# Minibinder design against a YbaK domain protein

The target is a YbaK/aminoacyl-tRNA synthetase-associated domain-containing protein from Burkholderiaceae.

Target sequence: MLGKNDVLKLLEDEGIQFSCEEHAPVLNMEASGMLALSLVGARCKNLLLQDKRGHYFLVVTRPEKSLDLSAVSETLGCKRLSFASADKLFELLGIRAGSLSPLGLVNDEAGHVRLVMDLDLYGESTFLFHPHVNNASVSLSRSGLDSFLRSIEHPADWLPLAARSPE

Starting binder sequence: MTREERKRRFEEVLKEKFLEAYLYIKAEYFDDAFDVVLDARNEEDEDEVLIMFNQFGYPMTREKLREIIEAIR

Here is the predicted structure of the unmutated complex.
Amino acid sequence: MLGKNDVLKLLEDEGIQFSCEEHAPVLNMEASGMLALSLVGARCKNLLLQDKRGHYFLVVTRPEKSLDLSAVSETLGCKRLSFASADKLFELLGIRAGSLSPLGLVNDEAGHVRLVMDLDLYGESTFLFHPHVNNASVSLSRSGLDSFLRSIEHPADWLPLAARSPE
Amino acid sequence: MTREERKRRFEEVLKEKFLEAYLYIKAEYFDDAFDVVLDARNEEDEDEVLIMFNQFGYPMTREKLREIIEAIR
Repeated sequence: MLGKNDVLKLLEDEGIQFSCEEHAPVLNMEASGMLALSLVGARCKNLLLQDKRGHYFLVVTRPEKSLDLSAVSETLGCKRLSFASADKLFELLGIRAGSLSPLGLVNDEAGHVRLVMDLDLYGESTFLFHPHVNNASVSLSRSGLDSFLRSIEHPADWLPLAARSPE
Repeated sequence: MTREERKRRFEEVLKEKFLEAYLYIKAEYFDDAFDVVLDARNEEDEDEVLIMFNQFGYPMTREKLREIIEAIR
């Protein structure tokens, strides 16, 4: 399984512009705004979901958006989405809990994980992702993300993902 | 209680009694955690909540979870 330095080297070798900042380990992005990161980019929420048939989905959305998993399952054409275990996350992508991002798909050689990007993020010019560890962050442009996904042959599905209704 | 009052109570209980859990979820997962905890009705639902916290990085226990559920009812 490829680690932080391997994925950064891939970005360099593909000519993809990025910035990387090391910081203290982020326990759930402690206070989200308390880390003095100099990097610019939209923060994303990354969830590894599974259906009853053993299909896996990396779902990327806005941190403040609580997804309606029933509606999302209909959008994805599957049944009964639930969270995959941290053991499964490590088995599939070699990533520990709290460090998941699309960069982890470099380790999905068999194509078991479908990447789903919330259409709400489509207009963002720059993203912040963890490079397989929770003590570093990578700033990557939208075109950089697209080039990365192309280089690993792992295209994104950009889909509207329903939020849970407030009740 | 309204949903917003339950959410505030959820945050208060975590800050007061389960600070480590709160710190793991507060930045990005707080609303997802709240929604899933609020919806839990039986042991199978509780199992799904435990798996979710585990993916977020916090090894939640059923005992702690039941205490949280009781506090926000």

All structures and binding effects described here are predicted by computation, and none is measured.

## The binder's first three helices

Round 1 tests R3Y in helix 1, where binder Arg3 only grazes target Glu167. The substitution is predicted to be harmless but brings no advantage, so the starting sequence remains the best design so far. The tyrosine rests against target Pro166. Elsewhere, binder Phe56 reaches target Leu47, while binder Asn54 loses its hydrogen bond to the backbone of target Ala86.

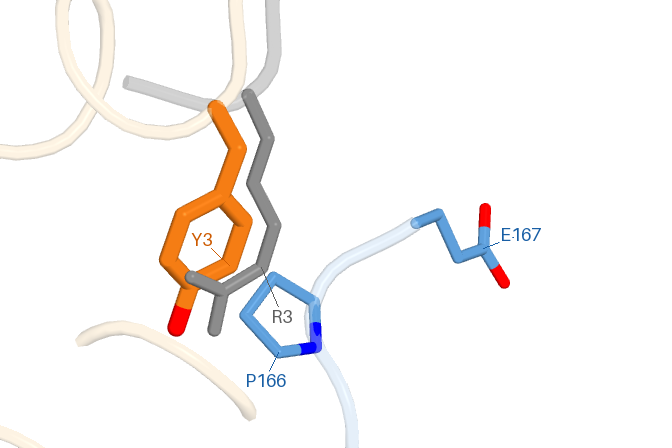
R3Y near target Pro166 and Glu167, with the old side chain in gray, the new one in orange and target residues in blue. Each close-up shows one of several predicted models, with close polar atoms joined by dashes; some don't hold up in repeat predictions, and the text doesn't count them.

Round 2 makes A27N in the loop after helix 2, where binder Ala27 lies against target Met29. The calculation neither favors nor disfavors it, and it is set aside. The asparagine merely brushes target Pro63, and binder Asn54 again loses its hydrogen bond, which suggests that neither lost contact is essential.

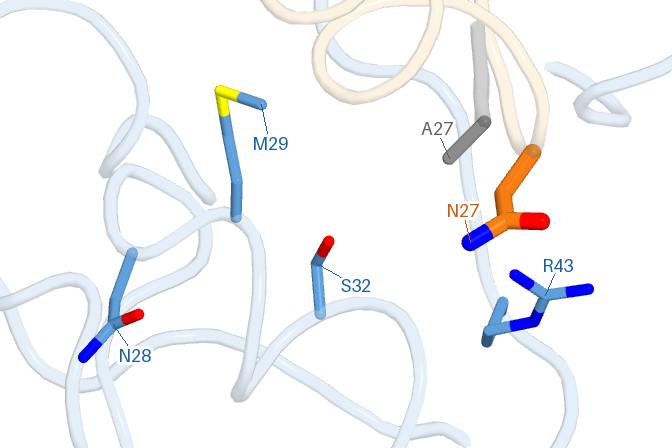
A27N with target Asn28, Met29, Ser32 and Arg43.

Round 3 combines D35Q/G57N. Binder Asp35, in helix 3, hydrogen-bonds to target Ser66 and forms a salt bridge with target Arg164, while binder Gly57, in a loop, skims target Ala97. The pair is disfavored by the calculation and dropped. The model cannot place this variant reliably, so its contacts are unknown. Losing the charge could be responsible, but so could replacing a flexible glycine.

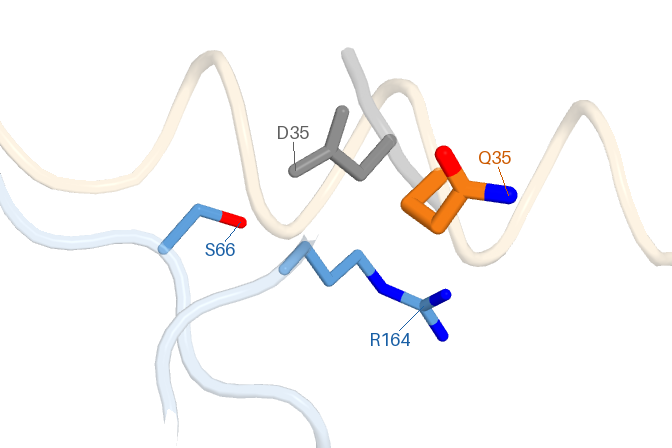
D35Q with target Ser66 and Arg164.

In round 4, K26F replaces binder Lys26, a helix 2 residue with no consistent target contact. By the model, the variant is about as likely to bind as before, and it is not kept. The ring settles against target Ala31 and Ser32, and the contacts of binder Phe56 and Asn54 shift as in round 1. Touching more of the target does not necessarily improve a prediction.

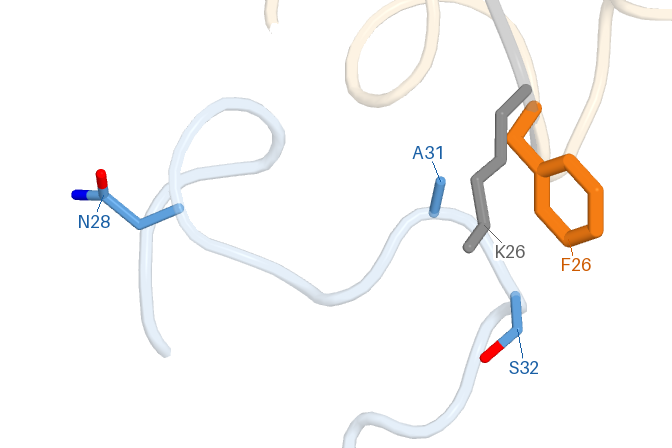
K26F with target Asn28, Ala31 and Ser32.

Round 5 reverses the charge of the same unengaged lysine with K26E. This is predicted to be harmful, and the lysine stays. No dependable complex emerges, though one plausible explanation is repulsion between the new carboxylate and nearby target Glu30.

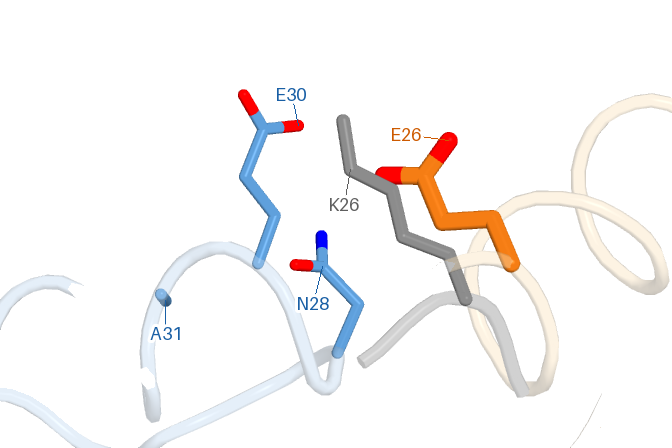
K26E with target Asn28, Glu30 and Ala31.

Round 6 shortens a loop residue with E28D. Binder Glu28 forms a salt bridge with target Arg43 and leans on target Met29 and Pro63. The change is predicted to be harmless, with no gain, and is not carried forward. Aspartate keeps the salt bridge and the proline contact, so side-chain length seems to matter little while the charge remains.

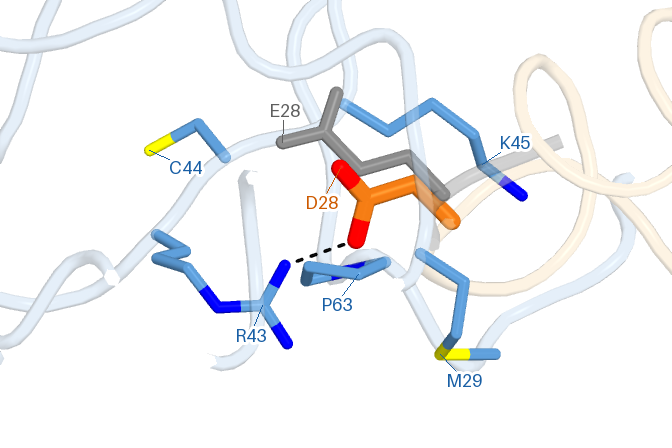
E28D with target Met29, Arg43, Lys45 and Pro63.

Round 7, E28W/Y29Q, replaces that glutamate together with binder Tyr29, a helix 3 residue lying against target Lys45 and Leu47. The result is a poorer predicted binder and is discarded. Its position on the target is uncertain. Both a salt-bridging charge and a ring suited to nonpolar packing are removed, and their effects cannot be separated.

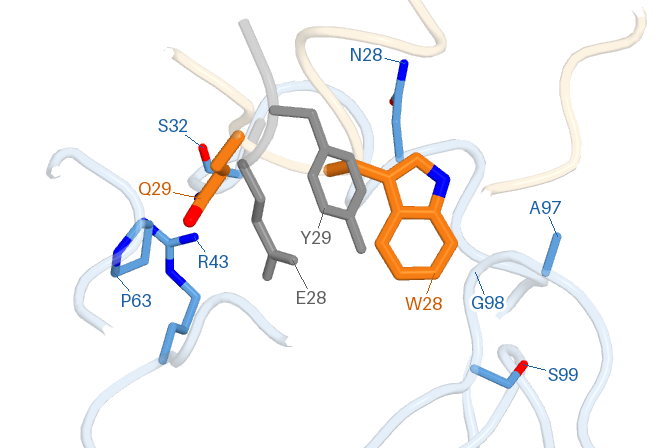
E28W/Y29Q laid onto the earlier design's pose, with target residues including Asn28, Arg43, Pro63 and Ala97.

## The patches around target Phe83 and Leu27

Round 8 tries Y29Q/F56W, again removing the tyrosine from target Lys45 and Leu47, and enlarging binder Phe56, which meets target Phe83 from helix 4. The calculation disfavors the pair, and it is dropped. There is no trustworthy arrangement to inspect. Y29Q is a suspect because it appears in both this round and the previous one, but neither tests it alone.

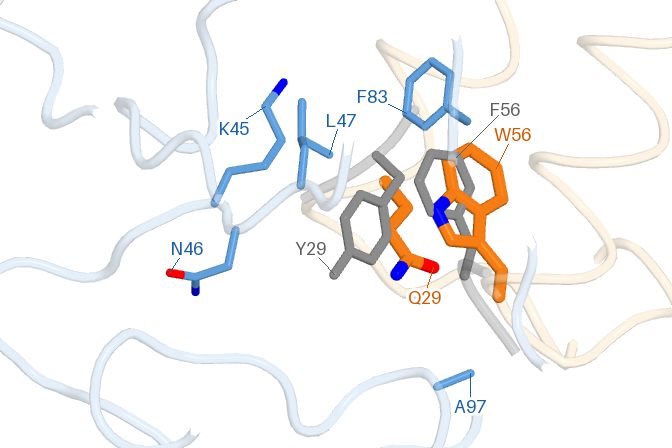
Y29Q/F56W with target Lys45, Leu47, Phe83 and Ala97.

Round 9 makes M52W in helix 4, where binder Met52 also presses against target Phe83. The variant is less likely to bind, by the model, and the start is still the best design so far. The modelled complex is too uncertain to give contacts, but a rigid, bulky indole may not fit where a flexible methionine does.

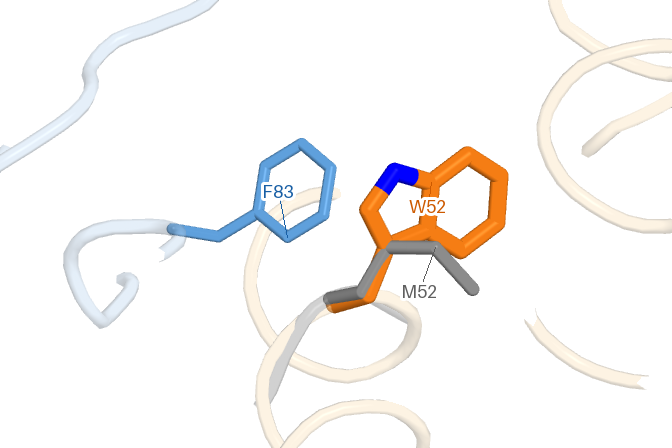
M52W beside target Phe83.

Round 10 turns to helix 2 with Y24V, where binder Tyr24 rests on target Leu27. The calculation favors it, and the variant becomes the best design so far. The valine has no persistent target contact here, while binder Phe56 gains target Leu47 and binder Asn54 loses its hydrogen bond. Those same shifts occur in neutral rounds, so they do not explain the gain. A smaller side chain may simply let the helix sit more comfortably.

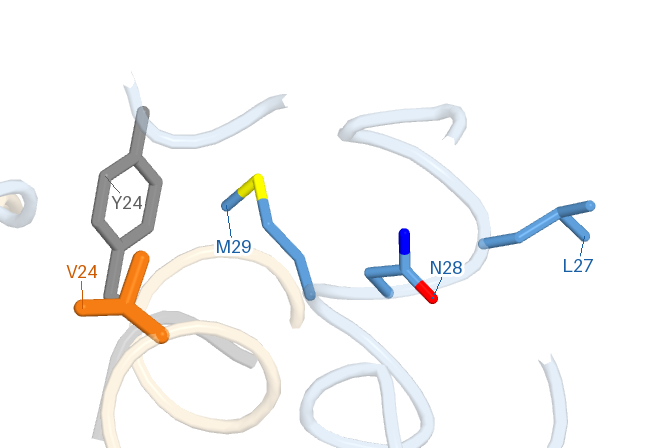
Y24V with target Leu27, Asn28 and Met29.

Round 11 applies R3N/V24F to this design, in which binder Arg3 lies against target Glu167 and binder Val24 has no regular partner. The combination is predicted to be harmful and is not kept. The asparagine hardly reaches target Glu167, the phenylalanine meets target Leu27, and binder Ala27 picks up target Glu30. This fits the idea that position 24 is better without a ring, although R3N may share the blame.

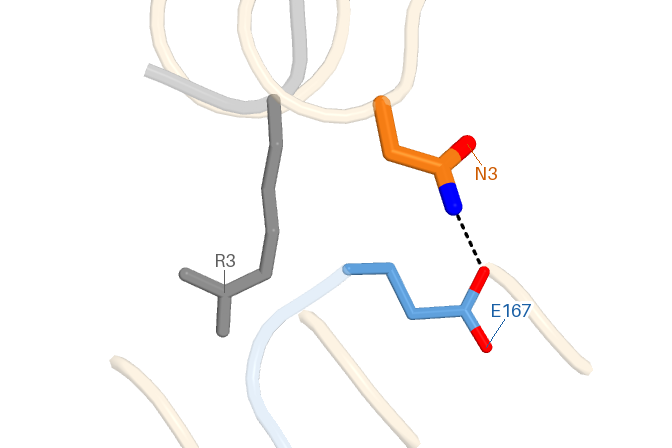
R3N beside target Glu167.

Round 12 makes N54A in helix 4, where binder Asn54 now has only glancing contact with target Ala86 and Ala97. This gives a better predicted binder, and the substitution joins Y24V. The alanine touches the same residues just as lightly, so contacts do not account for the result. Alanine forms helices more readily than asparagine and may steady this one.

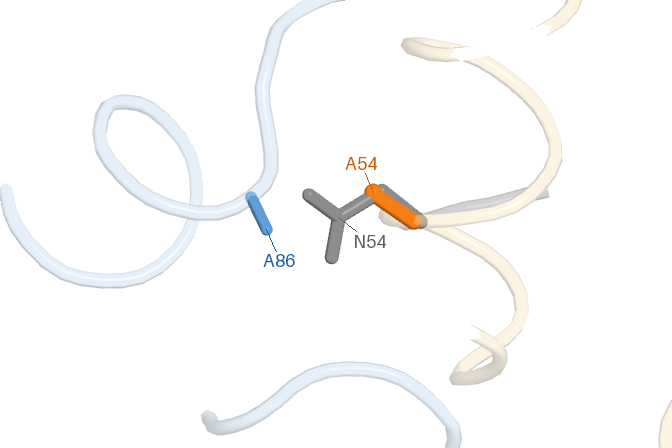
N54A beside target Ala86.

Round 13 tests I51A, about a turn away, where binder Ile51 covers target Phe83 and Ser85. It is disfavored by the calculation, and the isoleucine stays. Alanine retains only the serine contact. Binder Phe56 also parts from target Leu47, and binder Gln55 loses a backbone hydrogen bond with target Gly98, among other shifts. The larger nonpolar side chain probably helps seat helix 4 against the target's ring.

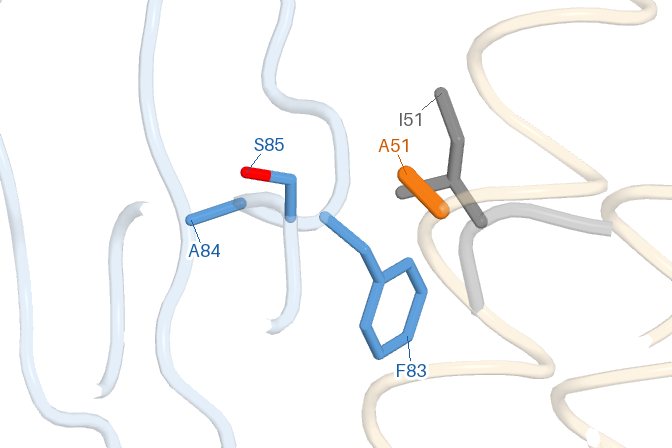
I51A with target Phe83, Ala84 and Ser85.

## Polar contacts along helices 2, 3 and 4

Round 14 makes K26N. In the best design so far, binder Lys26 lies alongside target Glu30 and forms a salt bridge with it. The variant is far less likely to bind, by the model, and is dropped. The asparagine has no lasting target contact, so the lost ion pair is a likely cause, in keeping with K26E. Charge is not a universal requirement, however, since K26F is tolerated in the starting design, which lacks this bridge.

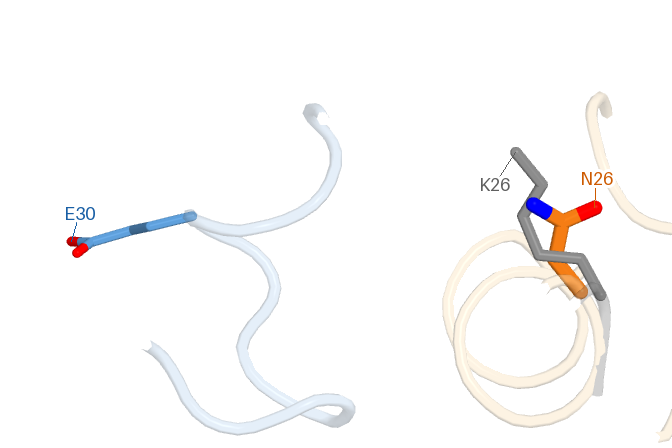
K26N beside target Glu30.

Round 15 tests Q55A in helix 4. Binder Gln55 nestles against target Leu48 and hydrogen-bonds to the backbone of target Leu48 and Ala84, while its own backbone bonds to that of target Gly98. The substitution is predicted to be very harmful and is rejected. The model finds no reliable placement, plausibly because a methyl group cannot replace the amide's anchoring hydrogen bonds.

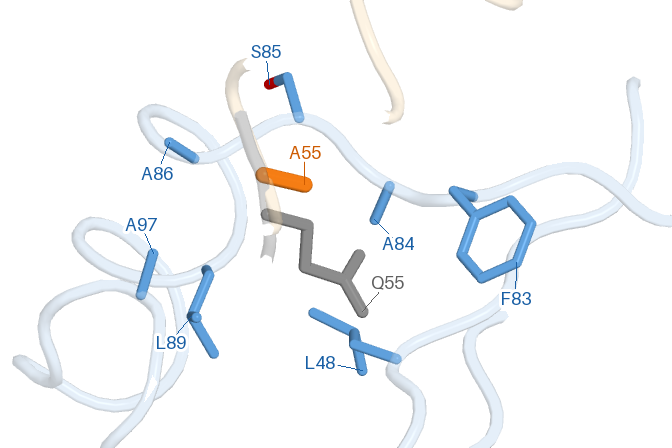
Q55A with target residues including Leu48, Phe83, Ala84 and Ala97.

In round 16, D31N removes the charge from binder Asp31, a helix 3 residue just within reach of target Glu64 and Ser66. It is predicted to be helpful and is carried forward with Y24V and N54A. The asparagine hydrogen-bonds to the backbone of target Glu64, and binder Leu23 gains contact with target Ala31. An amide can donate a hydrogen bond where a carboxylate cannot, and it probably also eases repulsion from the target's glutamate.

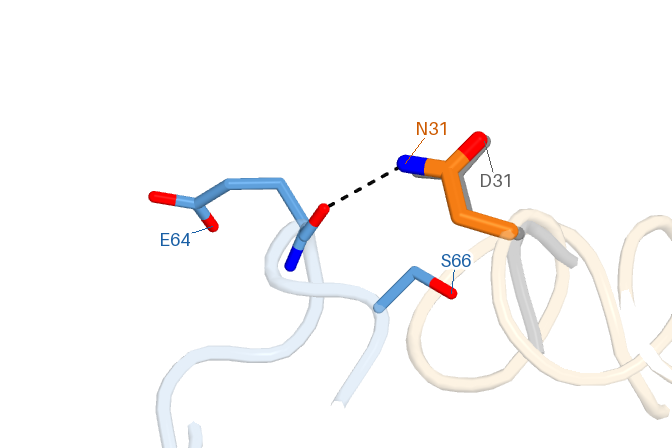
D31N with target Glu64 and Ser66.

Round 17 makes Q55F, with binder Gln55 still bonded to the backbone of target Leu48, Ala84 and Gly98. The calculation strongly disfavors it, and the glutamine is retained. The ring fits among target Leu47, Leu48, Phe83 and Ala97, but the hydrogen bonds vanish, and helix 2 loses contacts with target Leu27 and Ala31. Together with Q55A, this suggests that the site needs a polar partner for its backbone, which nonpolar bulk cannot supply.

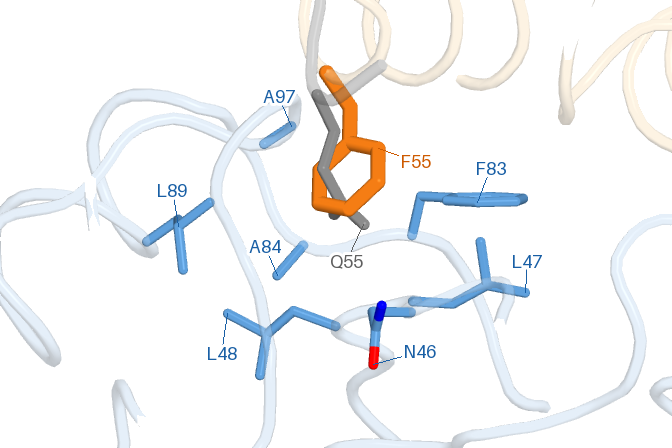
Q55F with target residues including Leu47, Leu48, Phe83, Ala84 and Ala97.

Round 18 combines A27N/D32Q. Binder Ala27 lightly touches target Glu30, Arg43 and Pro63. Binder Asp32, in helix 3, forms a salt bridge with target Lys45 and a hydrogen bond to the backbone of target Leu67. The variant is a far better predicted binder and becomes the best design so far.

The new glutamine gives up the salt bridge but keeps the hydrogen bond and lies along target Lys45, Ser66 and Leu67. The new asparagine only brushes target Val26 and Pro63. Binder Asn31 gains a backbone hydrogen bond to target Ser66, binder Glu44 a salt bridge with target Arg80, and binder Glu48 a contact with target Ser82, while binder Leu23 leaves target Ala31. Since A27N alone is neutral in round 2, D32Q is the likelier contributor, but that test uses a different background and the two may cooperate.

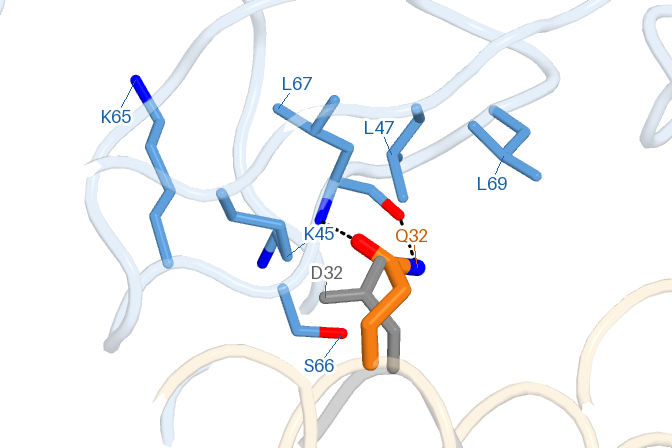
D32Q with target residues including Lys45, Ser66 and Leu67.

Round 19 makes L38Q in helix 3, where binder Leu38 is in faint contact with target Arg164. The calculation has no clear preference, so the leucine stays. Glutamine makes the same marginal contact, which suggests that this position contributes little to the interface.

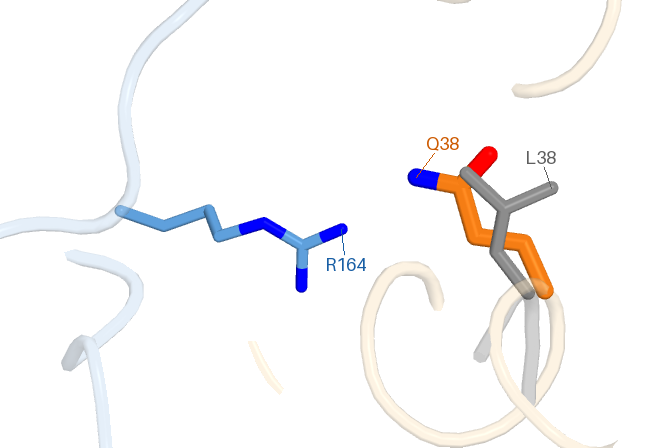
L38Q beside target Arg164.

## The whole interface

The best design overall comes from round 18 and carries Y24V/A27N/D31N/D32Q/N54A. It is a far better predicted binder than the start, and its interface is modelled with confidence.

Final binder sequence: MTREERKRRFEEVLKEKFLEAYLVIKNEYFNQAFDVVLDARNEEDEDEVLIMFAQFGYPMTREKLREIIEAIR

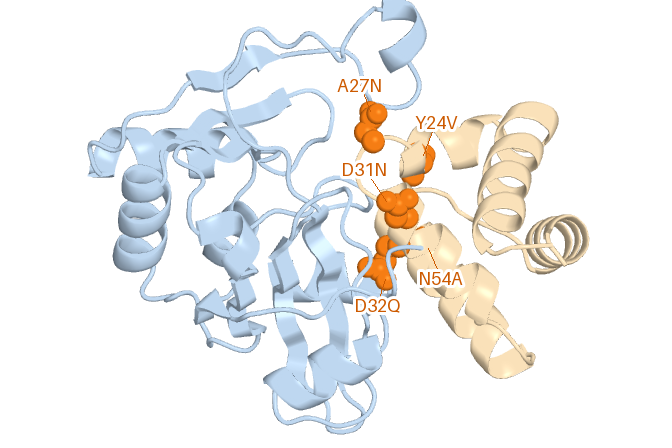
The final complex, with the target in pale blue, the binder in pale orange and side chains that differ from the start as orange spheres.

The predictions favor a binder that offers amides to the target's exposed backbone. The clearest case is binder Gln55, bonded to target Leu48 and Ala84, where both alanine and phenylalanine are strongly disfavored. Along target Glu64 to Leu67, they favor asparagine over aspartate at binder position 31, and glutamine at 32, at least in company with A27N.

They also favor a nonpolar cluster of binder Ile51, Met52 and Phe56 around target Phe83, without shrinking position 51 to alanine or enlarging 52 to tryptophan. Alanine is preferred to asparagine at neighboring position 54. Near target Leu27, a compact valine at binder position 24 appears preferable to an aromatic ring. Binder Tyr29, against target Lys45 and Leu47, seems worth keeping, though the evidence comes only from paired substitutions.

Among the charges, the predictions support keeping binder Lys26 near target Glu30 and avoiding glutamate or asparagine there, even though that salt bridge is not a steady feature of the final complex. More tentatively, they favor acidic side chains at binder position 28, facing target Arg43, and at position 35, facing target Ser66 and Arg164.